# Fitting a helical minibinder to a Streptomyces carrier domain

The target is a carrier domain-containing protein from Streptomyces, and the sequence used here may represent only one domain of it.

Target sequence: MEPNEVSTESTESPESTHDEQMAGRLASATPEEREDLLRDLVLRRSREILERPELDEDGNFLENGLSSLNALQLSKTLMGDTGVEAPLVAIVEHPTPTLLGKYLAEAYEVEAE

The site is largely helical. It presents nonpolar side chains at L62, L69, A71, L72, L88, V89, V92 and L99, with polar or charged groups at S68, K76 and E93. The adjoining loops contribute N60, L66, S67, P87 and P95. The binder, a 68-residue miniprotein, meets this surface with an N-terminal loop and two helices.

Starting binder: QIYSLREIFRYIEKFFEEYRELAEKAEKSEDEDDEEMRELLDELYEQLQENMEYLKRRWREELRRKKQ

Structure prediction before any mutation:
């Protein structure tokens, strides 16, 4: 039995769908546009995962049903969409779409170097 | 800065408690549909251990600064 060496698939998220266009959009964006894109991405994904369509960009995940398992799901989905790591502690430290989006934008800039 | 370091630590500890309950259920389950859940739980455990070690280092650093 051969080991699976194809581990770069961006679609390994448990949700079977991810934003296939996001990587291209992020690469083409200015830093300001990128932060806006990431905030909106986090908002969409957190609404889906927390099952809270009313969550707004300043809504706190921890006050809106974030658990260990769905925090992991959010982390994995965002990593799949963006290529940027968002560990659980980063989500707790930046617990709104606005804050986490800014964190991801900053992390994106570092990794692009 | 939304949460103090102590509050962040408490949330990560709560996530560990949730993990333990989920892992116990998954171990008792004989349903093969739980294989994806078991893989997720393994990843969760690894992240929680790493995050806890990170927080412990930050806590010690915080105490060191207050002693100065």
């Amino acid at each position: 039995m051969e080991p699976n060496e194809v581990s770069t698939e961006s679609t390994e998220s448990p949700e079977s769908t991810h934003d296939e266009q996001m990587a291209g959009r992020l690469a083409s964006a200015t830093p300001e546009e990128r932060e806006d894109l990431l905030r909106d991405l986090v908002l969409r994904r957190s609404r889906e995962i927390l099952e809270r369509p009313e969550l707004d960009e300043d809504g706190n995940f921890l006050e809106n049903g974030l658990s260990s398992l769905n925090a992991l799901q959010l982390s994995k989905t965002l990593m799949g969409d963006t290529g940027v790591e968002a560990p659980l502690v980063a989500i707790v430290e930046h617990p709104t779409p606005t804050l986490l989006g800014k964190y991801l934008a900053e992390a994106y800039e570092v990794e692009a170097e | 800065q939304i949460y103090s370091l102590r509050e962040i630590f408490r949330y990560i500890e709560k996530f560990f408690e949730e993990y333990r309950e989920l892992a116990e259920k998954a171990e008792k389950s004989e349903d093969e549909d739980d294989e994806e859940m078991r893989e997720l739980l393994d990843e969760l455990y690894e992240q929680l251990q790493e995050n806890m070690e990170y927080l412990k280092r930050r806590w010690r650093e915080e105490l060191r600064r207050k002693k100065q």

Every structure and every effect on binding described here comes from computation, not from experiment. Each design is compared with the working design, the best one so far, which at first is the starting binder. Substitutions always refer to the binder.

## The N-terminal loop

The first substitution, Y3F, is predicted to weaken binding. In the binder's opening loop, Y3 forms a hydrogen bond with target N60 and rests against L62 and P95. Phenylalanine, which lacks the hydroxyl, keeps L62 but loses both the bond and the P95 contact. The hydroxyl may help position the ring as well as provide a polar link.

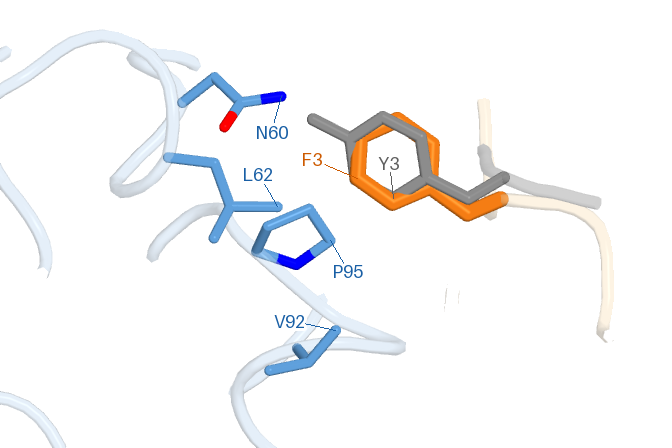
Y3F near target N60, L62 and P95, with the old side chain in gray, the new one in orange and target residues in blue. Dashes in these pictures mark polar contacts in a single prediction; a bond that most other predictions lack is treated as absent in the text.

With Y3W, predicted affinity also falls. The larger ring reaches target L62 and P95 but makes no bond to N60, and the neighboring binder residue I2 loses touch with L99. Both replacements give up the N60 bond, which suggests that aromatic surface alone does not match what tyrosine offers here. The working design keeps Y3.

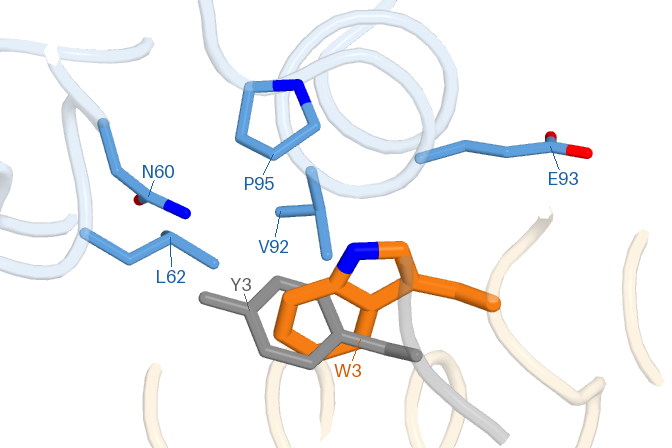
Y3W with target N60, L62, V92, E93 and P95.

## The V89 patch and the serine pair

N51K, in helix 2, is predicted to bind far more weakly. Binder N51 lies against target V89 and hydrogen-bonds to the backbone of L88 and V89. Lysine stays beside V89 and gains a salt bridge to E93, but the backbone bonds disappear. Binder Y54 and L55 also come away from V89, and E43 fits less closely against target K76. The long side chain probably disturbs the seating of the helix by more than a salt bridge can repay.

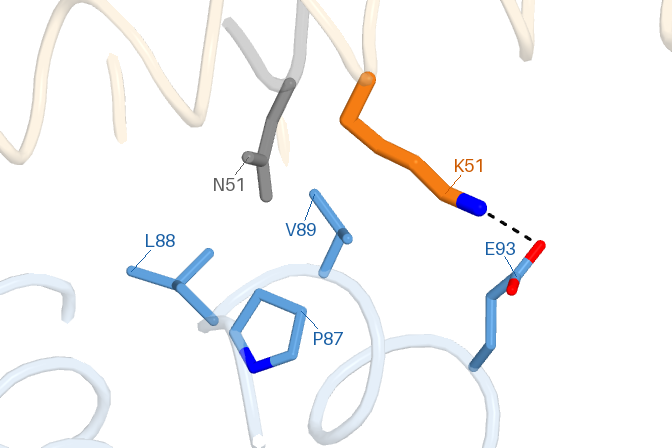
N51K beside target P87, L88, V89 and E93.

One turn along the helix, Y54E leaves predicted affinity about the same. The tyrosine touches target V89, whereas glutamate finds no steady partner. This ring appears to add little to the interface, and the working design stays as it is.

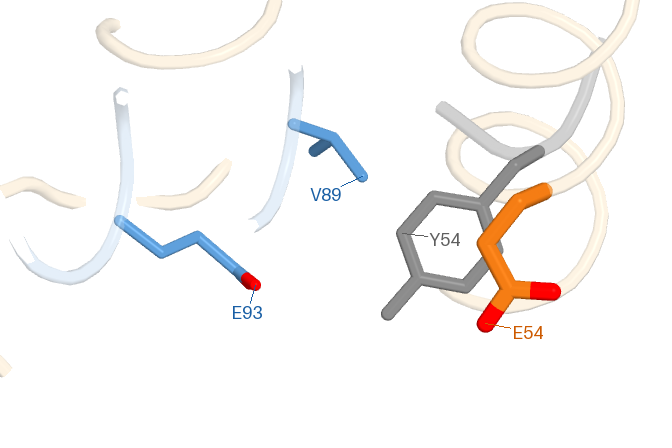
Y54E with target V89 and E93.

A design combining E18T and Y54F is strongly disfavored by the calculation. In helix 1 of the working design, E18 sits against target S67 and hydrogen-bonds to S68, including its backbone, while Y54 meets V89. The variant cannot be placed on the target with confidence, so its contacts are unknown. Threonine is shorter than glutamate and uncharged, and may be unable to make the same bonds. The tolerance of Y54E also casts suspicion on E18T, but neither substitution is tested alone.

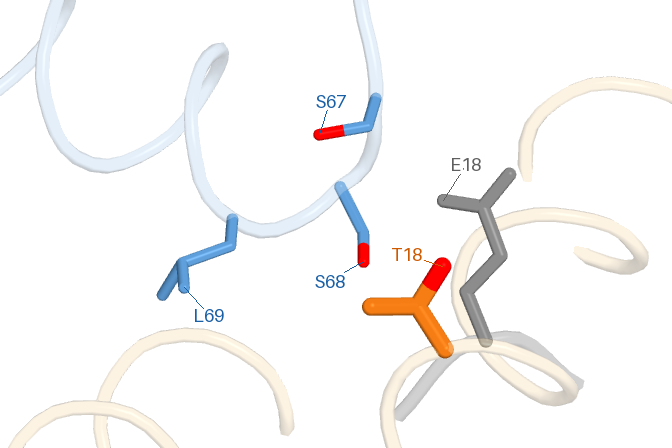
E18T near target S67, S68 and L69, with the variant laid onto the earlier design's pose.

N51V makes little difference to predicted binding and is not adopted. Valine cannot form asparagine's bonds to the target backbone, but it nestles against L88, V89 and V92. Other contacts shift: binder Q47 reaches P87, I2 leaves L99, and Y3 trades its N60 hydrogen bond and P95 contact for simple contact with N60 and E63. A compact nonpolar side chain seems able to stand in for a compact polar one, and the loop's N60 bond is apparently dispensable in this adjusted pose.

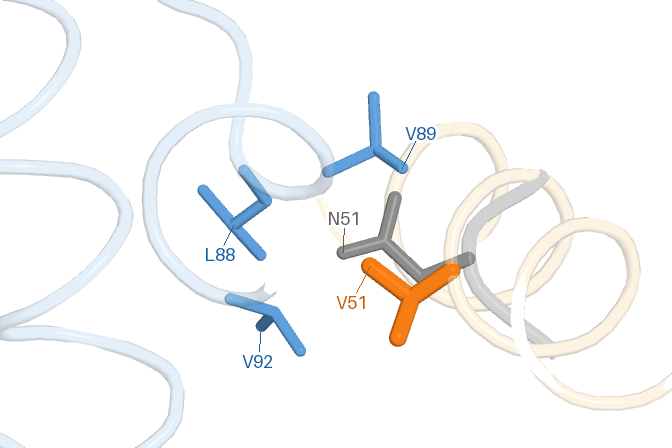
N51V with target L88, V89 and V92, with the old binder laid onto the new pose.

Q47G is less likely to bind, by the model. In helix 2, Q47 leans on target L88 and hydrogen-bonds to its backbone, and glycine makes no lasting contact in its place. Glycine is also a poor helix former, so the cost may reflect a less stable helix as well as the missing side chain.

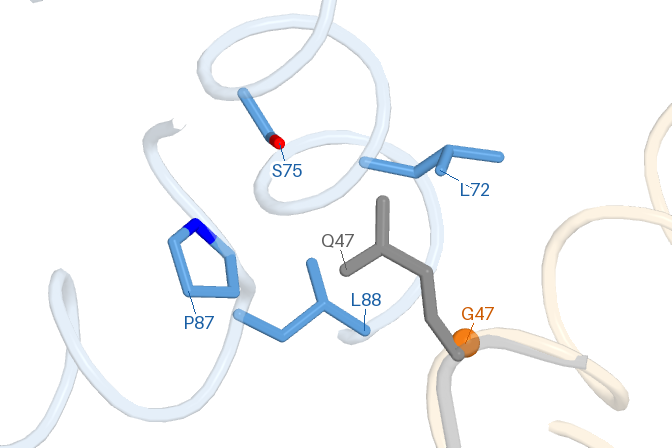
Q47G among target L72, S75, P87 and L88.

## The loop tip and the helical faces

I2K is predicted to diminish binding. Near the binder's N terminus, I2 covers target P95 and L99, while lysine settles against neither. These nonpolar partners offer nothing to a charged amino group, which probably stays in the solvent.

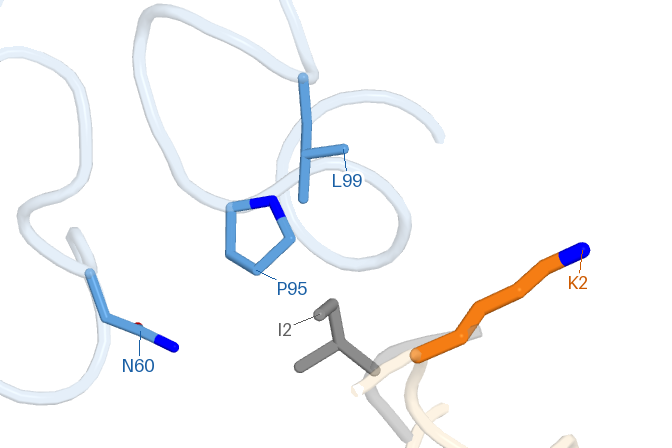
I2K near target N60, P95 and L99.

When E18Y and L48A are made together, predicted affinity falls sharply. The model finds no reliable binding arrangement for this design. It replaces the helix 1 carboxylate that bonds to target S68 with a bulky ring, and shortens the helix 2 leucine that meets L88. Either change could be damaging. Both designs that replace E18 fare badly, but each carries a second substitution, so the case for glutamate remains indirect.

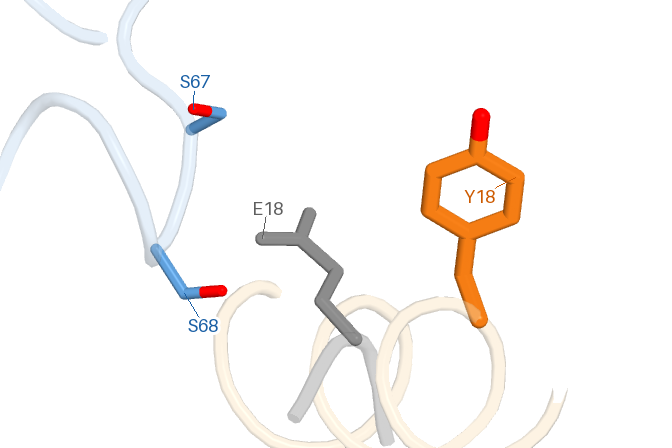
E18Y beside target S67 and S68.

F15Y is predicted to bind about as tightly as the working design, which keeps F15. This helix 1 ring spans target S67, S68, A71 and V92. Tyrosine retains the contacts with S67, S68 and A71, loses V92, and adds a hydrogen bond to the backbone of L66. The gain and the loss seem roughly to cancel.

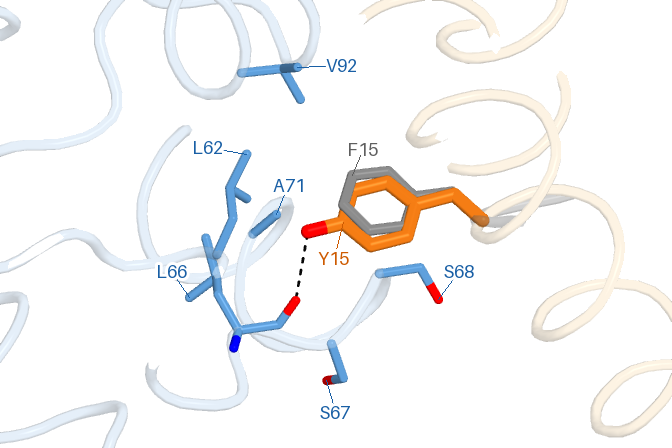
F15Y among target L62, L66, S67, S68, A71 and V92.

The calculation disfavors N51L. Leucine touches target V89 and V92 but, like valine, cannot make asparagine's backbone bonds. Binder Y54 gains contact with E93, yet helix 1 loosens: I8 leaves E93, Y11 leaves V92 and F15 leaves A71. Taken together, the substitutions at position 51 suggest a size limit. Asparagine and valine fit, whereas leucine and the still longer lysine disrupt contacts elsewhere in the binder.

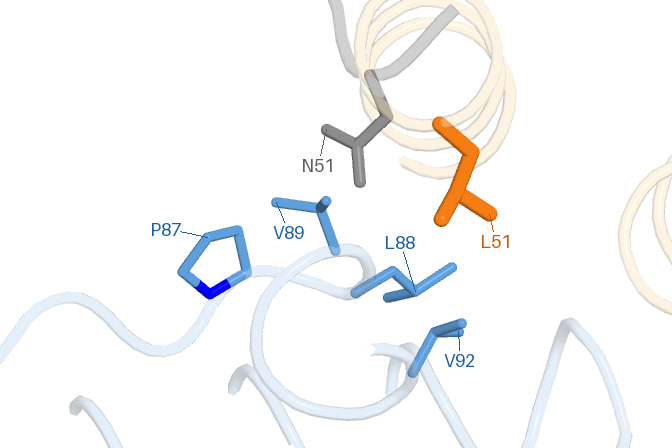
N51L with target P87, L88, V89 and V92.

F15L lowers predicted affinity by a wide margin. Of the patch covered by the ring, leucine reaches only target S68, to which its backbone also forms a hydrogen bond. Binder Y11 now touches L66 and bonds to its backbone, but I2 loses L99 and N51 loses its bond to L88. Leucine is hydrophobic, yet it apparently lacks the breadth to stretch from the serines to A71 and V92.

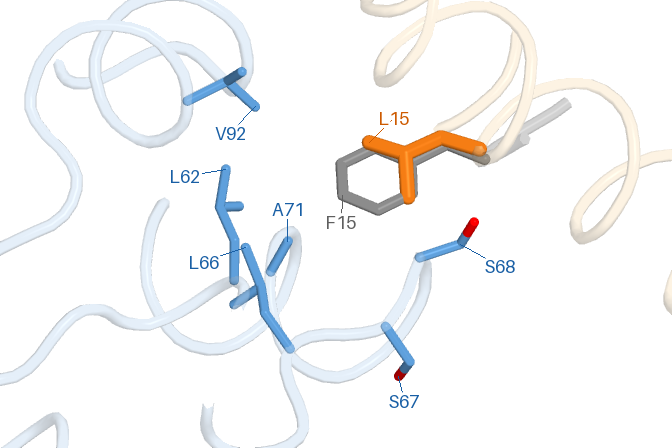
F15L with target L62, L66, S67, S68, A71 and V92.

F15I, too, is much less likely to bind, by the model. Its position on the target is too uncertain for any contacts to be assigned. With tyrosine tolerated and both aliphatic replacements heavily penalized, position 15 seems to need a broad, flat aromatic ring.

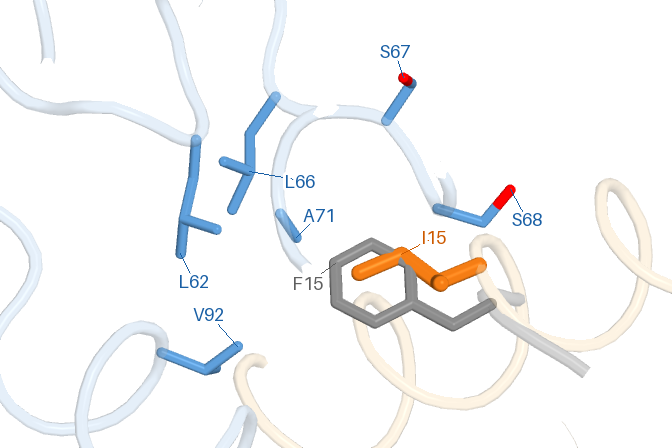
F15I shown with target L62, L66, S67, S68, A71 and V92.

## The L69 edge and the V92 patch

M37Y is predicted to bind more tightly, and it becomes the working design. In helix 2, at the edge of the interface, M37 lies against target L69, whereas the tyrosine only grazes it. The contacts do not explain this gain.

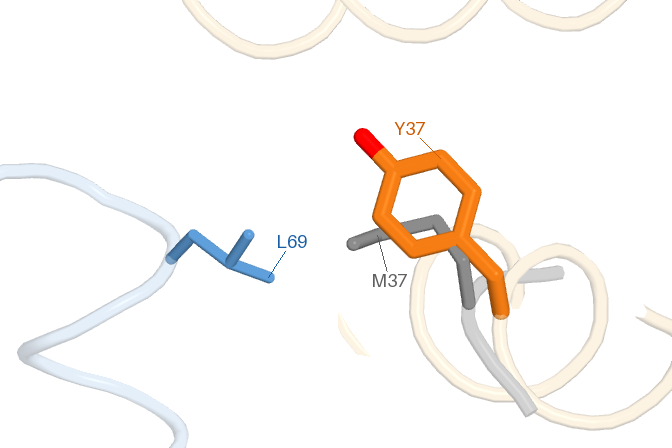
M37Y near target L69.

Adding I8A to the new working design is predicted to diminish binding greatly. In helix 1, I8 fits against target V92 and E93, which alanine can scarcely reach. The effect spreads to the binder's loop, where I2 loses P95 and L99 and Y3 loses L62. The bulk of isoleucine probably both fills its own space and holds the loop against the target.

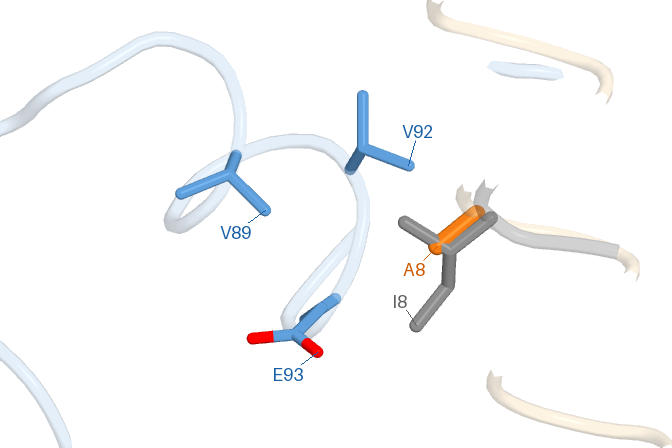
I8A with target V89, V92 and E93.

The pair Y3W and L22V is strongly disfavored by the calculation. In helix 1, valine preserves leucine's contact with target L69, and binder L44 now reaches L69 too. However, W3 has no stable contact in place of tyrosine's with N60, L62 and P95. Binder I2 also leaves P95 and L99, and L40 leaves K76. The disengaged loop is a plausible cause, and Y3W alone was unfavorable earlier, but the share due to L22V is unknown.

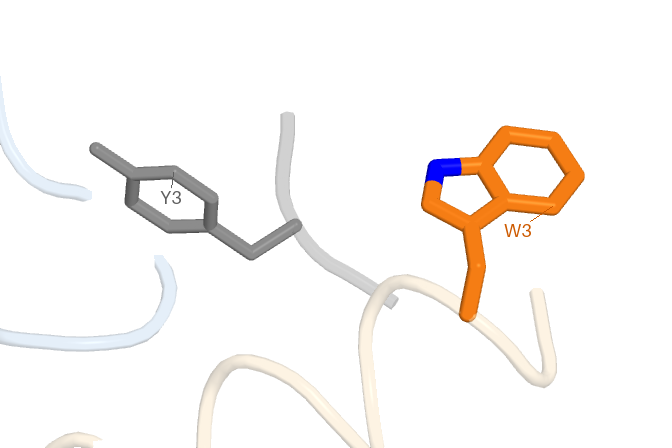
Y3W with the old binder laid onto the new pose, where no target residue is close enough to be drawn.

Y11V together with I12F is predicted to boost binding, and both are carried into the working design alongside Y37. In helix 1, the smaller V11 keeps tyrosine's contacts with target L62 and V92. Next to it, I12 only brushes V89 and V92, whereas F12 sits against L88, V89 and V92. Binder L44 gains L69, and E18 fits less snugly against S68 while keeping its hydrogen bonds. Moving the aromatic bulk along by one residue may fill this nonpolar patch better, although the two substitutions cannot be credited separately.

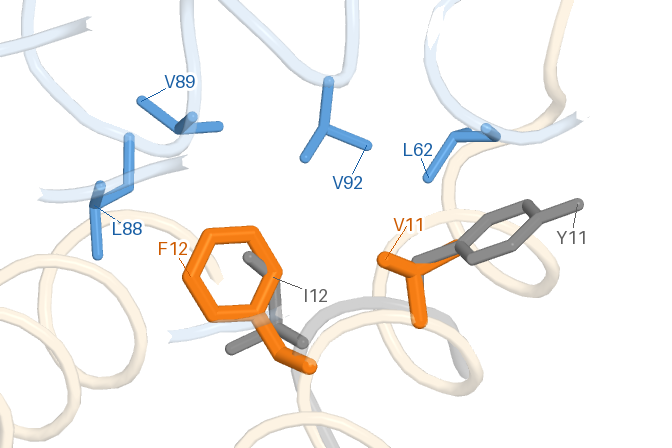
Y11V and I12F with target L62, L88, V89 and V92.

With L22Y and Q47N, predicted affinity is essentially unchanged, and neither is kept. Tyrosine meets target L69 as leucine did. In this working design, Q47 touches L72 and L88 without its earlier hydrogen bond, and the shorter asparagine retains only L72. Both positions may have some latitude, though opposing effects could be hidden within the pair.

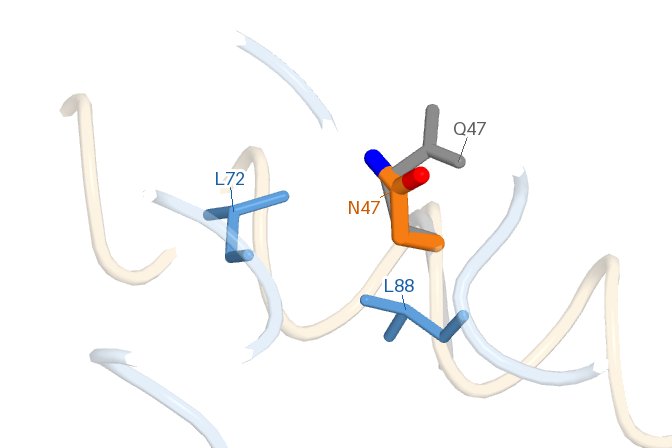
Q47N beside target L72 and L88.

## The assembled interface

The best design overall carries Y11V, I12F and M37Y. It is predicted to bind more tightly than the starting binder, and its interface is modelled with confidence.

Final binder: QIYSLREIFRVFEKFFEEYRELAEKAEKSEDEDDEEYRELLDELYEQLQENMEYLKRRWREELRRKKQ

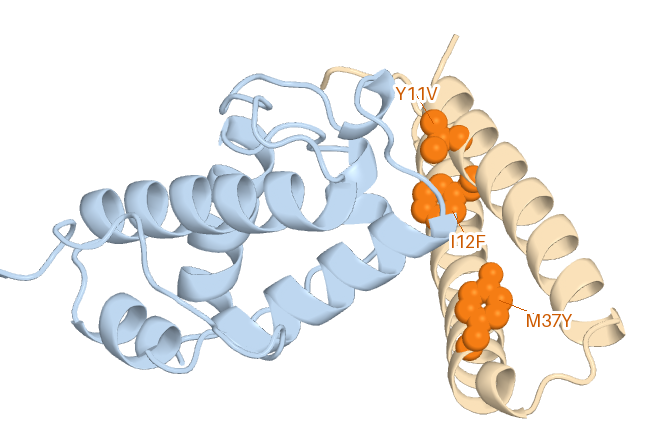
The final complex, with the target in pale blue, the binder in pale orange and the side chains that differ from the start as orange spheres.

## What this target wants from a binder

The predictions favor a well-filled nonpolar center built on helix 1. Binder position 15 needs an aromatic ring, phenylalanine or tyrosine, against target S67, S68 and A71. Position 8 needs bulk, such as isoleucine, against V92 and E93. The pairing of V11 with F12 is favored for covering L62, L88, V89 and V92. In the loop, the model prefers a nonpolar residue at position 2 for P95 and L99, and tyrosine at position 3 for N60, L62 and P95.

On helix 2, the predictions favor a compact asparagine or valine at position 51 and a side chain at position 47 that reaches L72 or L88. Tyrosine is favored at 37 for reasons that remain unclear, while position 54 can lose its ring at little cost. E18, which bonds to target S68, is worth retaining, although it is only varied alongside other changes. Binder L40, L44 and L55 and the salt bridges from E43 to target K76 and from R58 to target E93 are part of the final model but are never tested directly.

The calculations argue against leucine or isoleucine at 15, alanine at 8, lysine at 2, phenylalanine or tryptophan at 3, glycine at 47, and leucine or lysine at 51. As N51K illustrates, an attractive new contact may be a poor trade when it unseats the contacts around it.